A tryptophan lies in a helical stretch toward the C-terminal end of the target, a GIY-YIG domain-containing protein. Around it, the site offered to a nanobody mixes nonpolar and charged side chains from helices, strands and loops.

Target sequence: MNWLVYLIRCSDGTLYTGITTDIERRLREHATGKGAKYFRGRQPVELLYLEEGHDRSSASKREIAIKRLRRTEKDLLPASTSNSLSRPDFALSWSPLLREVAVRQDPAATAP

Starting nanobody: EVQLVESGGGLVQAGGSLRLSCVASGIISSTRPMAWYRQPPGNERDWVATILLSQTKYADSVKGRFTVSRDNAKNTLYLQMNSLEPEDTATYYCWDRRNNIWGQGTLVTVSS

Co-folded model of the target and the binder:
Amino acid sequence: MNWLVYLIRCSDGTLYTGITTDIERRLREHATGKGAKYFRGRQPVELLYLEEGHDRSSASKREIAIKRLRRTEKDLLPASTSNSLSRPDFALSWSPLLREVAVRQDPAATAP
Amino acid sequence: EVQLVESGGGLVQAGGSLRLSCVASGIISSTRPMAWYRQPPGNERDWVATILLSQTKYADSVKGRFTVSRDNAKNTLYLQMNSLEPEDTATYYCWDRRNNIWGQGTLVTVSS
């Protein structure tokens, strides 16, 4: 499973950096109090950055590198070419399976 | 598991507005990416808009005219469509990325 490096804007305006194999699950954990302690009293507001193509080791190193950036440097990450979310239709860019199913499936067909 | 039901389609004159609804049978939260797609008559399904947390993205053809939003208390995803053009004529589908589940679709016809 691919590891992802992510950056979240929080409800207090601060930025949170993390890694995960499943961004949807991790966002839910943070939003419902089952994630990092940092989100006790904070809510995730915006997913700013998502970087694919990592194993656990490389994701951890990248996480550390991002955490060491100054805020002005972190603010540049959303526009960078390494950000999967900068693509025009980021839902399609997250999964090849997703694009395949969306093209082939006819959800208007009723199942008996 | 989540089932999705679109509604609000119909016949509207060019320049008009329409709001589509997508009601989910299960809980949708701001942490679950949701999308709108449309299928013009005789054509493939095209991406329209995506929402995750407070972040939204739009296809260039609808940017500035369409707005996606959600009401988590009502388990409903919305698509507000303004300044409609005949080229917007299509069956509109909502899509739950996590479960790869589509609604049945709702037809929008824009007359000149």

All structures and effects on binding described here are computed, not measured. Residues are numbered sequentially along each chain, not by an antibody scheme. Each variant is compared with the baseline, the best design up to that point.

## Proline 33 to isoleucine

The nanobody's Pro33, in CDR1, rests against target Glu24. Isoleucine here is predicted to stabilize the complex and becomes part of the baseline. In a shifted pose, Ile33 touches target Glu24 and Trp94, and its backbone hydrogen-bonds to Glu24. Proline has no amide hydrogen to donate, which may explain the gain.

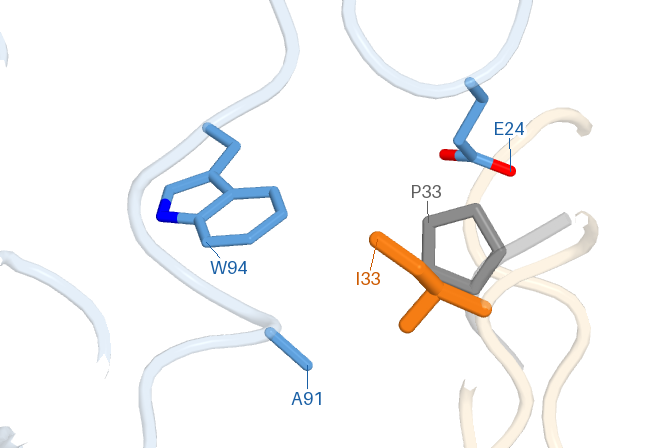
Proline 33 to isoleucine near Glu24, Ala91 and Trp94, with the old side chain gray, the new one orange and target residues blue. Here and below, any dashes link polar atoms that lie close in one sampled model; the text goes by what most predictions agree on, which may be fewer bonds.

## Serine 54 to glycine

In CDR2, Ser54 hydrogen-bonds to the backbone of target Val45. The mutation to glycine is predicted to stabilize the complex, and it is kept. Gly54 only grazes the target, but the pose moves and the neighboring Leu53 gains a backbone hydrogen bond with target Leu47. Glycine's flexibility may let the loop settle against this strand.

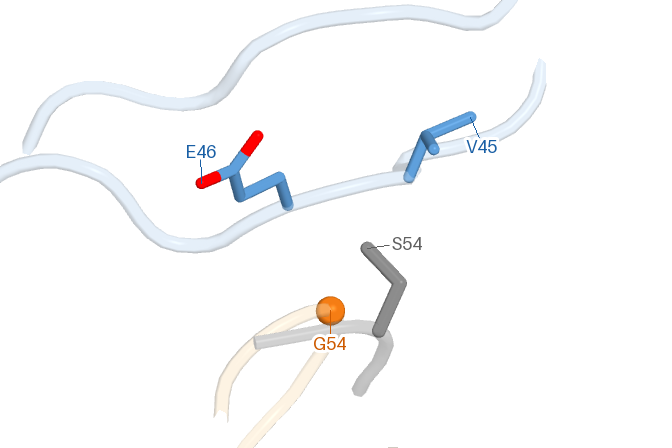
Serine 54 to glycine, beside target Val45 and Glu46.

## Lysine 57 to isoleucine

Lys57, also in CDR2, lies against target Leu85 and hydrogen-bonds to its backbone. Isoleucine is predicted to destabilize the complex severely, so lysine stays. Ile57 contacts target Leu85 and Phe90 in an altered pose, but this nonpolar packing apparently cannot replace lysine's reach and polar tip.

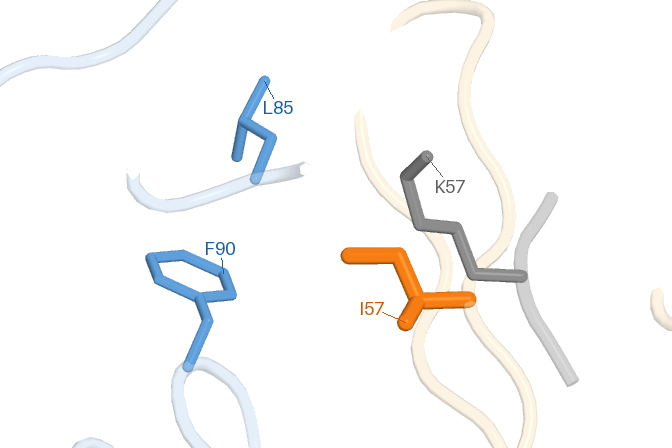
Lysine 57 to isoleucine, with target Leu85 and Phe90.

## Isoleucine 33 to lysine

In the baseline, Ile33 touches target Glu24 and Phe90. With lysine, the prediction is a strongly destabilized complex, and the baseline stands. No reliable binding arrangement emerges. Although Glu24 offers an opposite charge, burying an amine near aromatic rings is probably too costly.

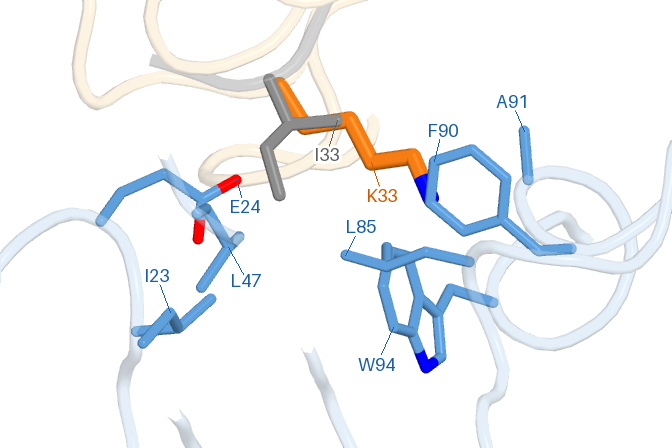
Isoleucine 33 to lysine, laid onto the baseline pose near target Glu24, Phe90 and Trp94.

## Arginine 98 to serine

Arg98, in CDR3, forms a salt bridge with target Asp22 and leans on Glu24. Serine is predicted to destabilize the complex sharply and is not adopted. Ser98 hydrogen-bonds to Glu24, but the salt bridge is gone and the nanobody repositions, suggesting that the charge pair helps hold this pose.

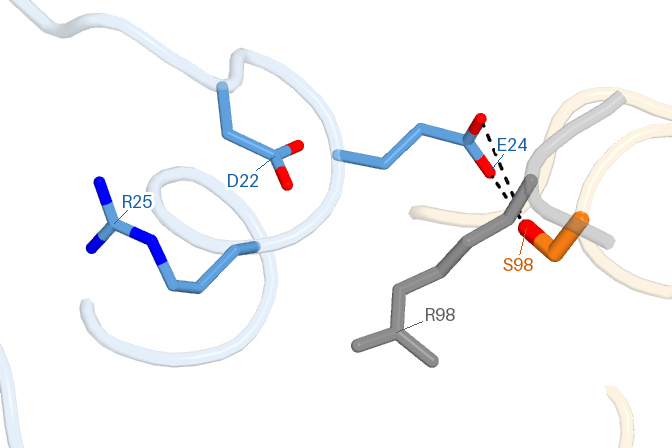
Arginine 98 to serine, facing target Asp22, Glu24 and Arg25.

## Glutamine 55 to tryptophan

Gln55 of CDR2 contacts target Glu46 and hydrogen-bonds to the backbone of Leu47. Tryptophan is predicted to stabilize the complex, giving a new baseline. Trp55 nestles among target Leu85, Phe90 and Trp94, a nonpolar cluster that plausibly suits its broad ring. The pose also shifts, and framework Tyr37 gains a hydrogen bond to target Ser95.

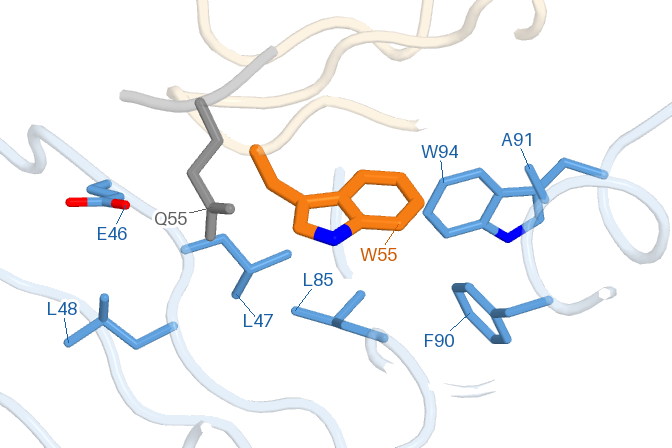
Glutamine 55 to tryptophan, amid target Glu46, Leu47, Leu85, Phe90 and Trp94.

## Arginine 98 to serine, with Trp55 present

The nanobody's Arg98 now sits near the like charge of target Arg28, without its salt bridge. This time serine is predicted to leave stability essentially unchanged, and arginine is retained. Ser98 again hydrogen-bonds to target Glu24. The same mutation probably costs less here because there is no charge pair to lose.

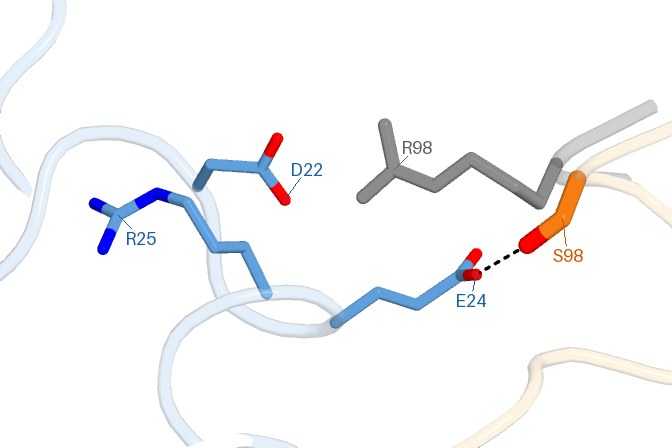
Arginine 98 to serine in the Trp55 background, with target Asp22, Glu24 and Arg25.

## Isoleucine 33 to arginine

Ile33 packs against target Glu24 and Trp94, keeping its backbone hydrogen bond to Glu24. Arginine is predicted to destabilize the complex heavily and is discarded. As with lysine, the modelled placement is uncertain. A long, charged side chain seems unsuited to this spot.

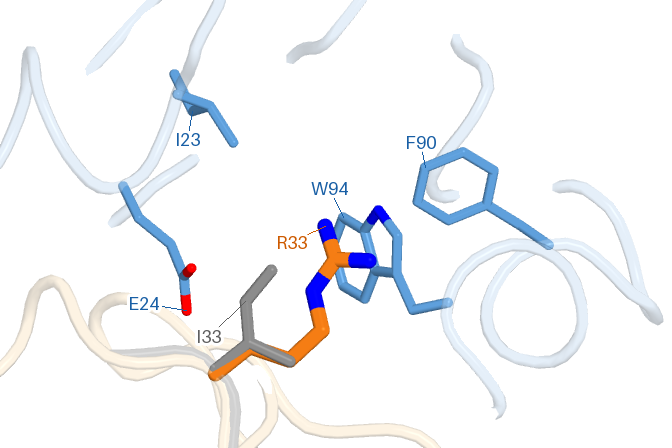
Isoleucine 33 to arginine, superimposed on the baseline pose with target Ile23, Glu24, Phe90 and Trp94.

## Leucine 52 to tyrosine

Leu52 of CDR2 sits against target Leu27, Leu47 and Trp94. The tyrosine variant is predicted to destabilize the complex, so leucine remains. Tyr52 preserves those contacts, adds target Ile23 and Glu24, and hydrogen-bonds to the Ile23 backbone. Either the ring's bulk or the burial of its hydroxyl could outweigh these additions.

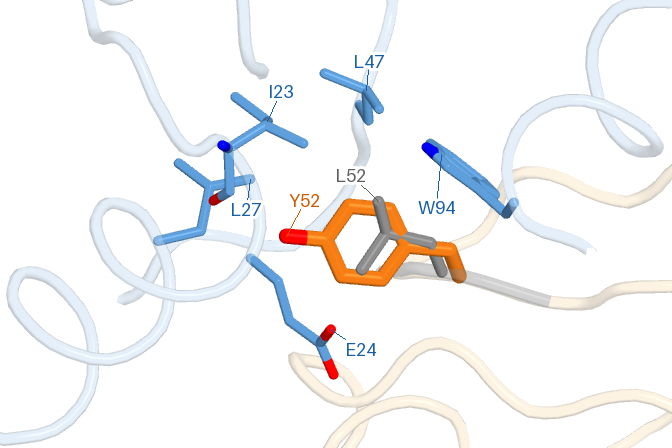
Leucine 52 to tyrosine, among target Ile23, Glu24, Leu27, Leu47 and Trp94.

## Leucine 52 to phenylalanine

Phenylalanine replaces the same leucine, again at target Leu27, Leu47 and Trp94. Predicted stability hardly changes, and the baseline keeps Leu52. Phe52 touches the same residues as tyrosine, without the hydrogen bond. A ring therefore seems to fit, pointing to the hydroxyl as tyrosine's likely liability.

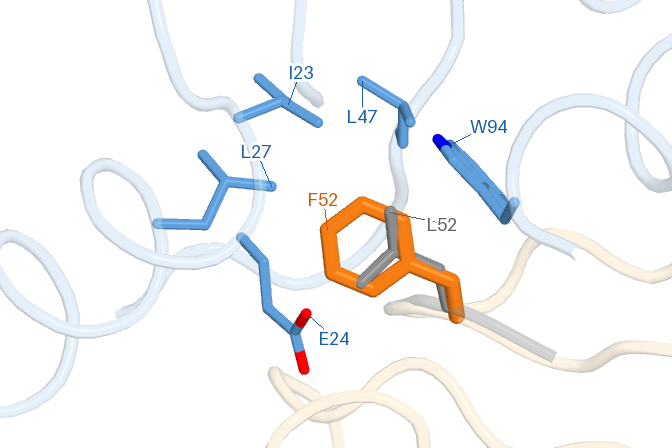
Leucine 52 to phenylalanine, with target Ile23, Glu24, Leu27, Leu47 and Trp94.

## Leucine 53 to tyrosine

The nanobody's Leu53 contacts target Leu27 and the stretch from Pro44 to Leu47, pairing backbones with Leu47. Tyrosine is predicted to destabilize the complex greatly and is not kept. Tyr53 retains the pairing and adds a hydrogen bond to the Pro44 backbone, but no longer packs against Leu47. The longer, more polar side chain may fit this hollow poorly.

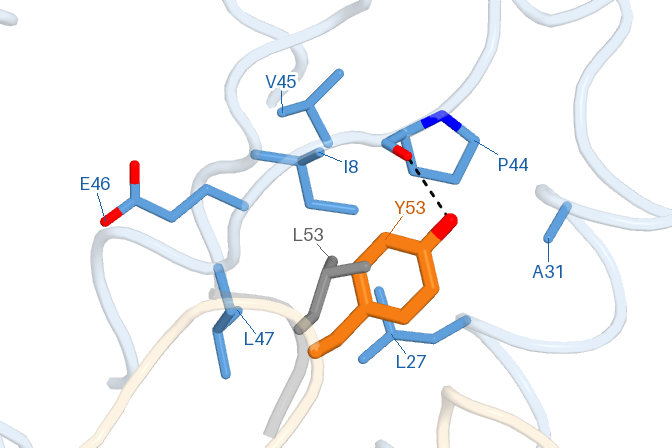
Leucine 53 to tyrosine, near target Ile8, Leu27, Ala31 and Pro44 through Leu47.

## Leucine 53 to lysine

Lysine takes the place of Leu53 between target Leu27 and the Pro44 to Leu47 stretch. A large destabilization of the complex is predicted, and leucine stays. The variant finds no convincing pose, perhaps because these mostly nonpolar surroundings do little to compensate a buried charge.

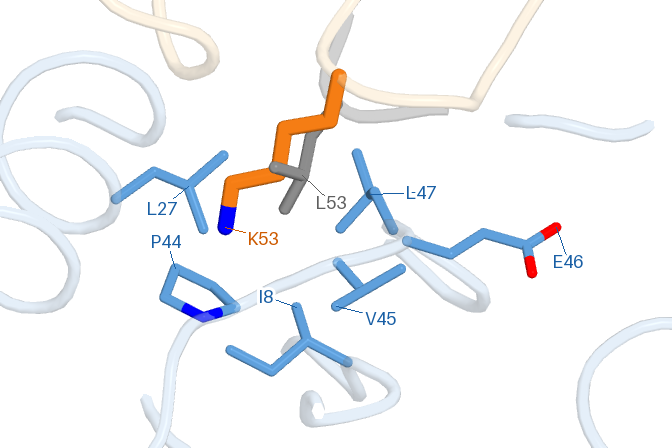
Leucine 53 to lysine, placed on the baseline pose with target Ile8, Leu27 and Pro44 through Leu47.

## Isoleucine 33 to proline

This mutation restores the starting residue where Ile33 touches target Trp94 and both contacts and hydrogen-bonds to Glu24. It is predicted to destabilize the complex, so isoleucine is retained. Pro33 still touches both residues but lacks the backbone hydrogen bond, supporting the idea that this bond contributes to isoleucine's advantage.

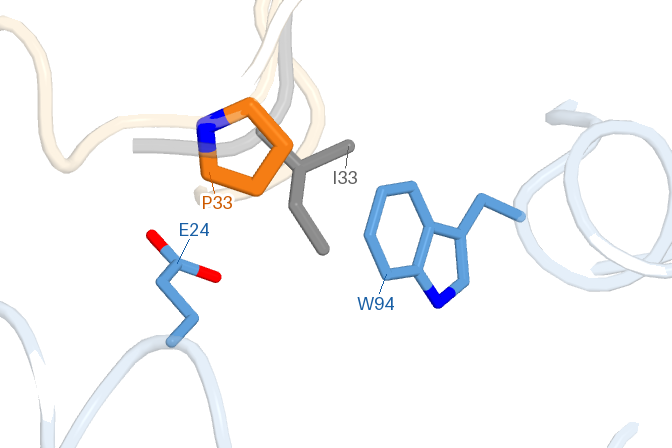
Isoleucine 33 to proline, against target Glu24 and Trp94.

## Arginine 98 to histidine

The baseline's Arg98 still lies close to target Arg28. Histidine is predicted neither to stabilize nor to destabilize the complex appreciably, and the baseline is unchanged. His98 only brushes target Glu24 and Arg28. Like the serine result in this background, this suggests that the position contributes little in the present pose.

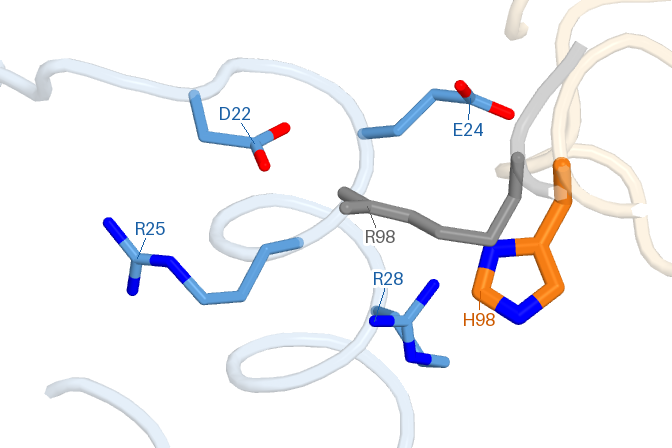
Arginine 98 to histidine, near target Asp22, Glu24, Arg25 and Arg28.

## Arginine 97 to leucine

Arg97 of CDR3 forms a salt bridge with target Glu24 and lies against Trp94. Leucine is predicted to destabilize the complex drastically and is rejected. No dependable pose results. Arginine can pair with a carboxylate while packing on an aromatic ring, and leucine could supply only the packing.

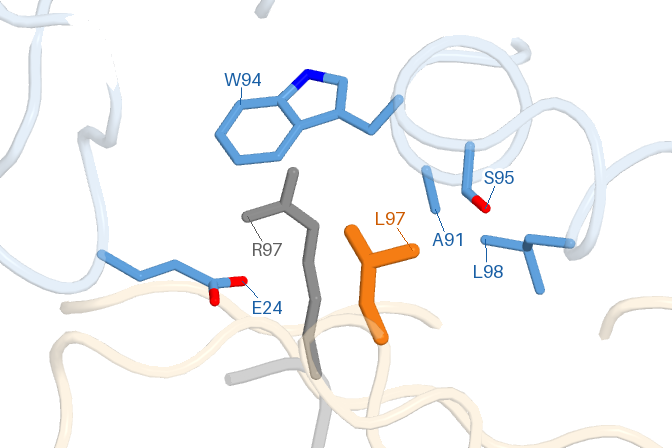
Arginine 97 to leucine, with target Glu24, Ala91, Trp94, Ser95 and Leu98.

## Serine 30 to asparagine

Ser30, in CDR1, has no persistent contact with the target. Asparagine is predicted to stabilize the complex and is carried forward. Asn30 only skims target Pro44, too little to explain the result. The effect may be indirect: the nanobody's Leu52 now reaches target Ile23, while Arg98 moves away from target Arg28 and against Glu24.

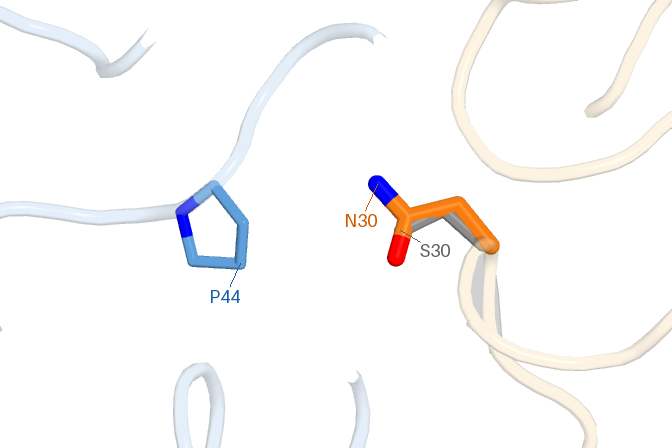
Serine 30 to asparagine, beside target Pro44.

## The resulting design

The best design overall combines serine 30 to asparagine, proline 33 to isoleucine, serine 54 to glycine and glutamine 55 to tryptophan. Its interface is modelled with confidence, and its complex is predicted to be far more stable than the starting one.

Final nanobody: EVQLVESGGGLVQAGGSLRLSCVASGIISNTRIMAWYRQPPGNERDWVATILLGWTKYADSVKGRFTVSRDNAKNTLYLQMNSLEPEDTATYYCWDRRNNIWGQGTLVTVSS

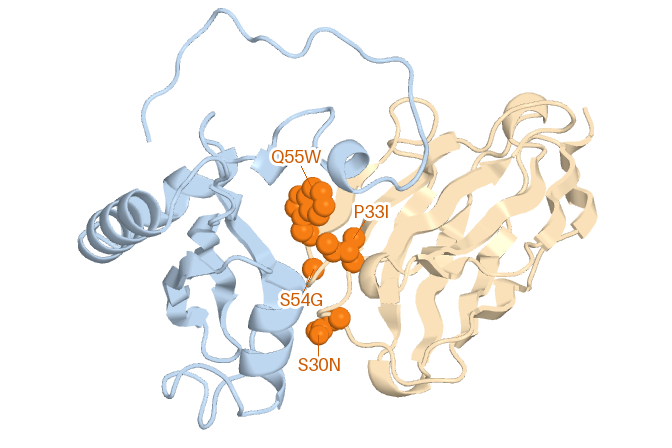
The whole final complex, with the target pale blue, the nanobody pale orange and side chains that differ from the start as orange spheres.

## What this target wants

The predictions favor a nonpolar core centered on target Trp94. Nanobody Trp55 covers it together with Leu85 and Phe90, while leucines at 52 and 53 meet target Leu27 and Leu47. Phenylalanine is tolerated at 52. Glycine is favored at 54, probably by helping Leu53 pair with the target's strand, and asparagine at 30 for less clear reasons.

Target Glu24 appears to be the polar anchor, accepting a backbone hydrogen bond from Ile33 and a salt bridge from Arg97. Lysine is preferred to isoleucine at 57. Arg98 seems to matter when it pairs with target Asp22, as it does again in the final model.

The predictions argue against positive charge or proline at 33, tyrosine at 52 or 53, lysine at 53, and leucine in place of Arg97. An added side-chain hydrogen bond is no assurance of gain where the surroundings are nonpolar.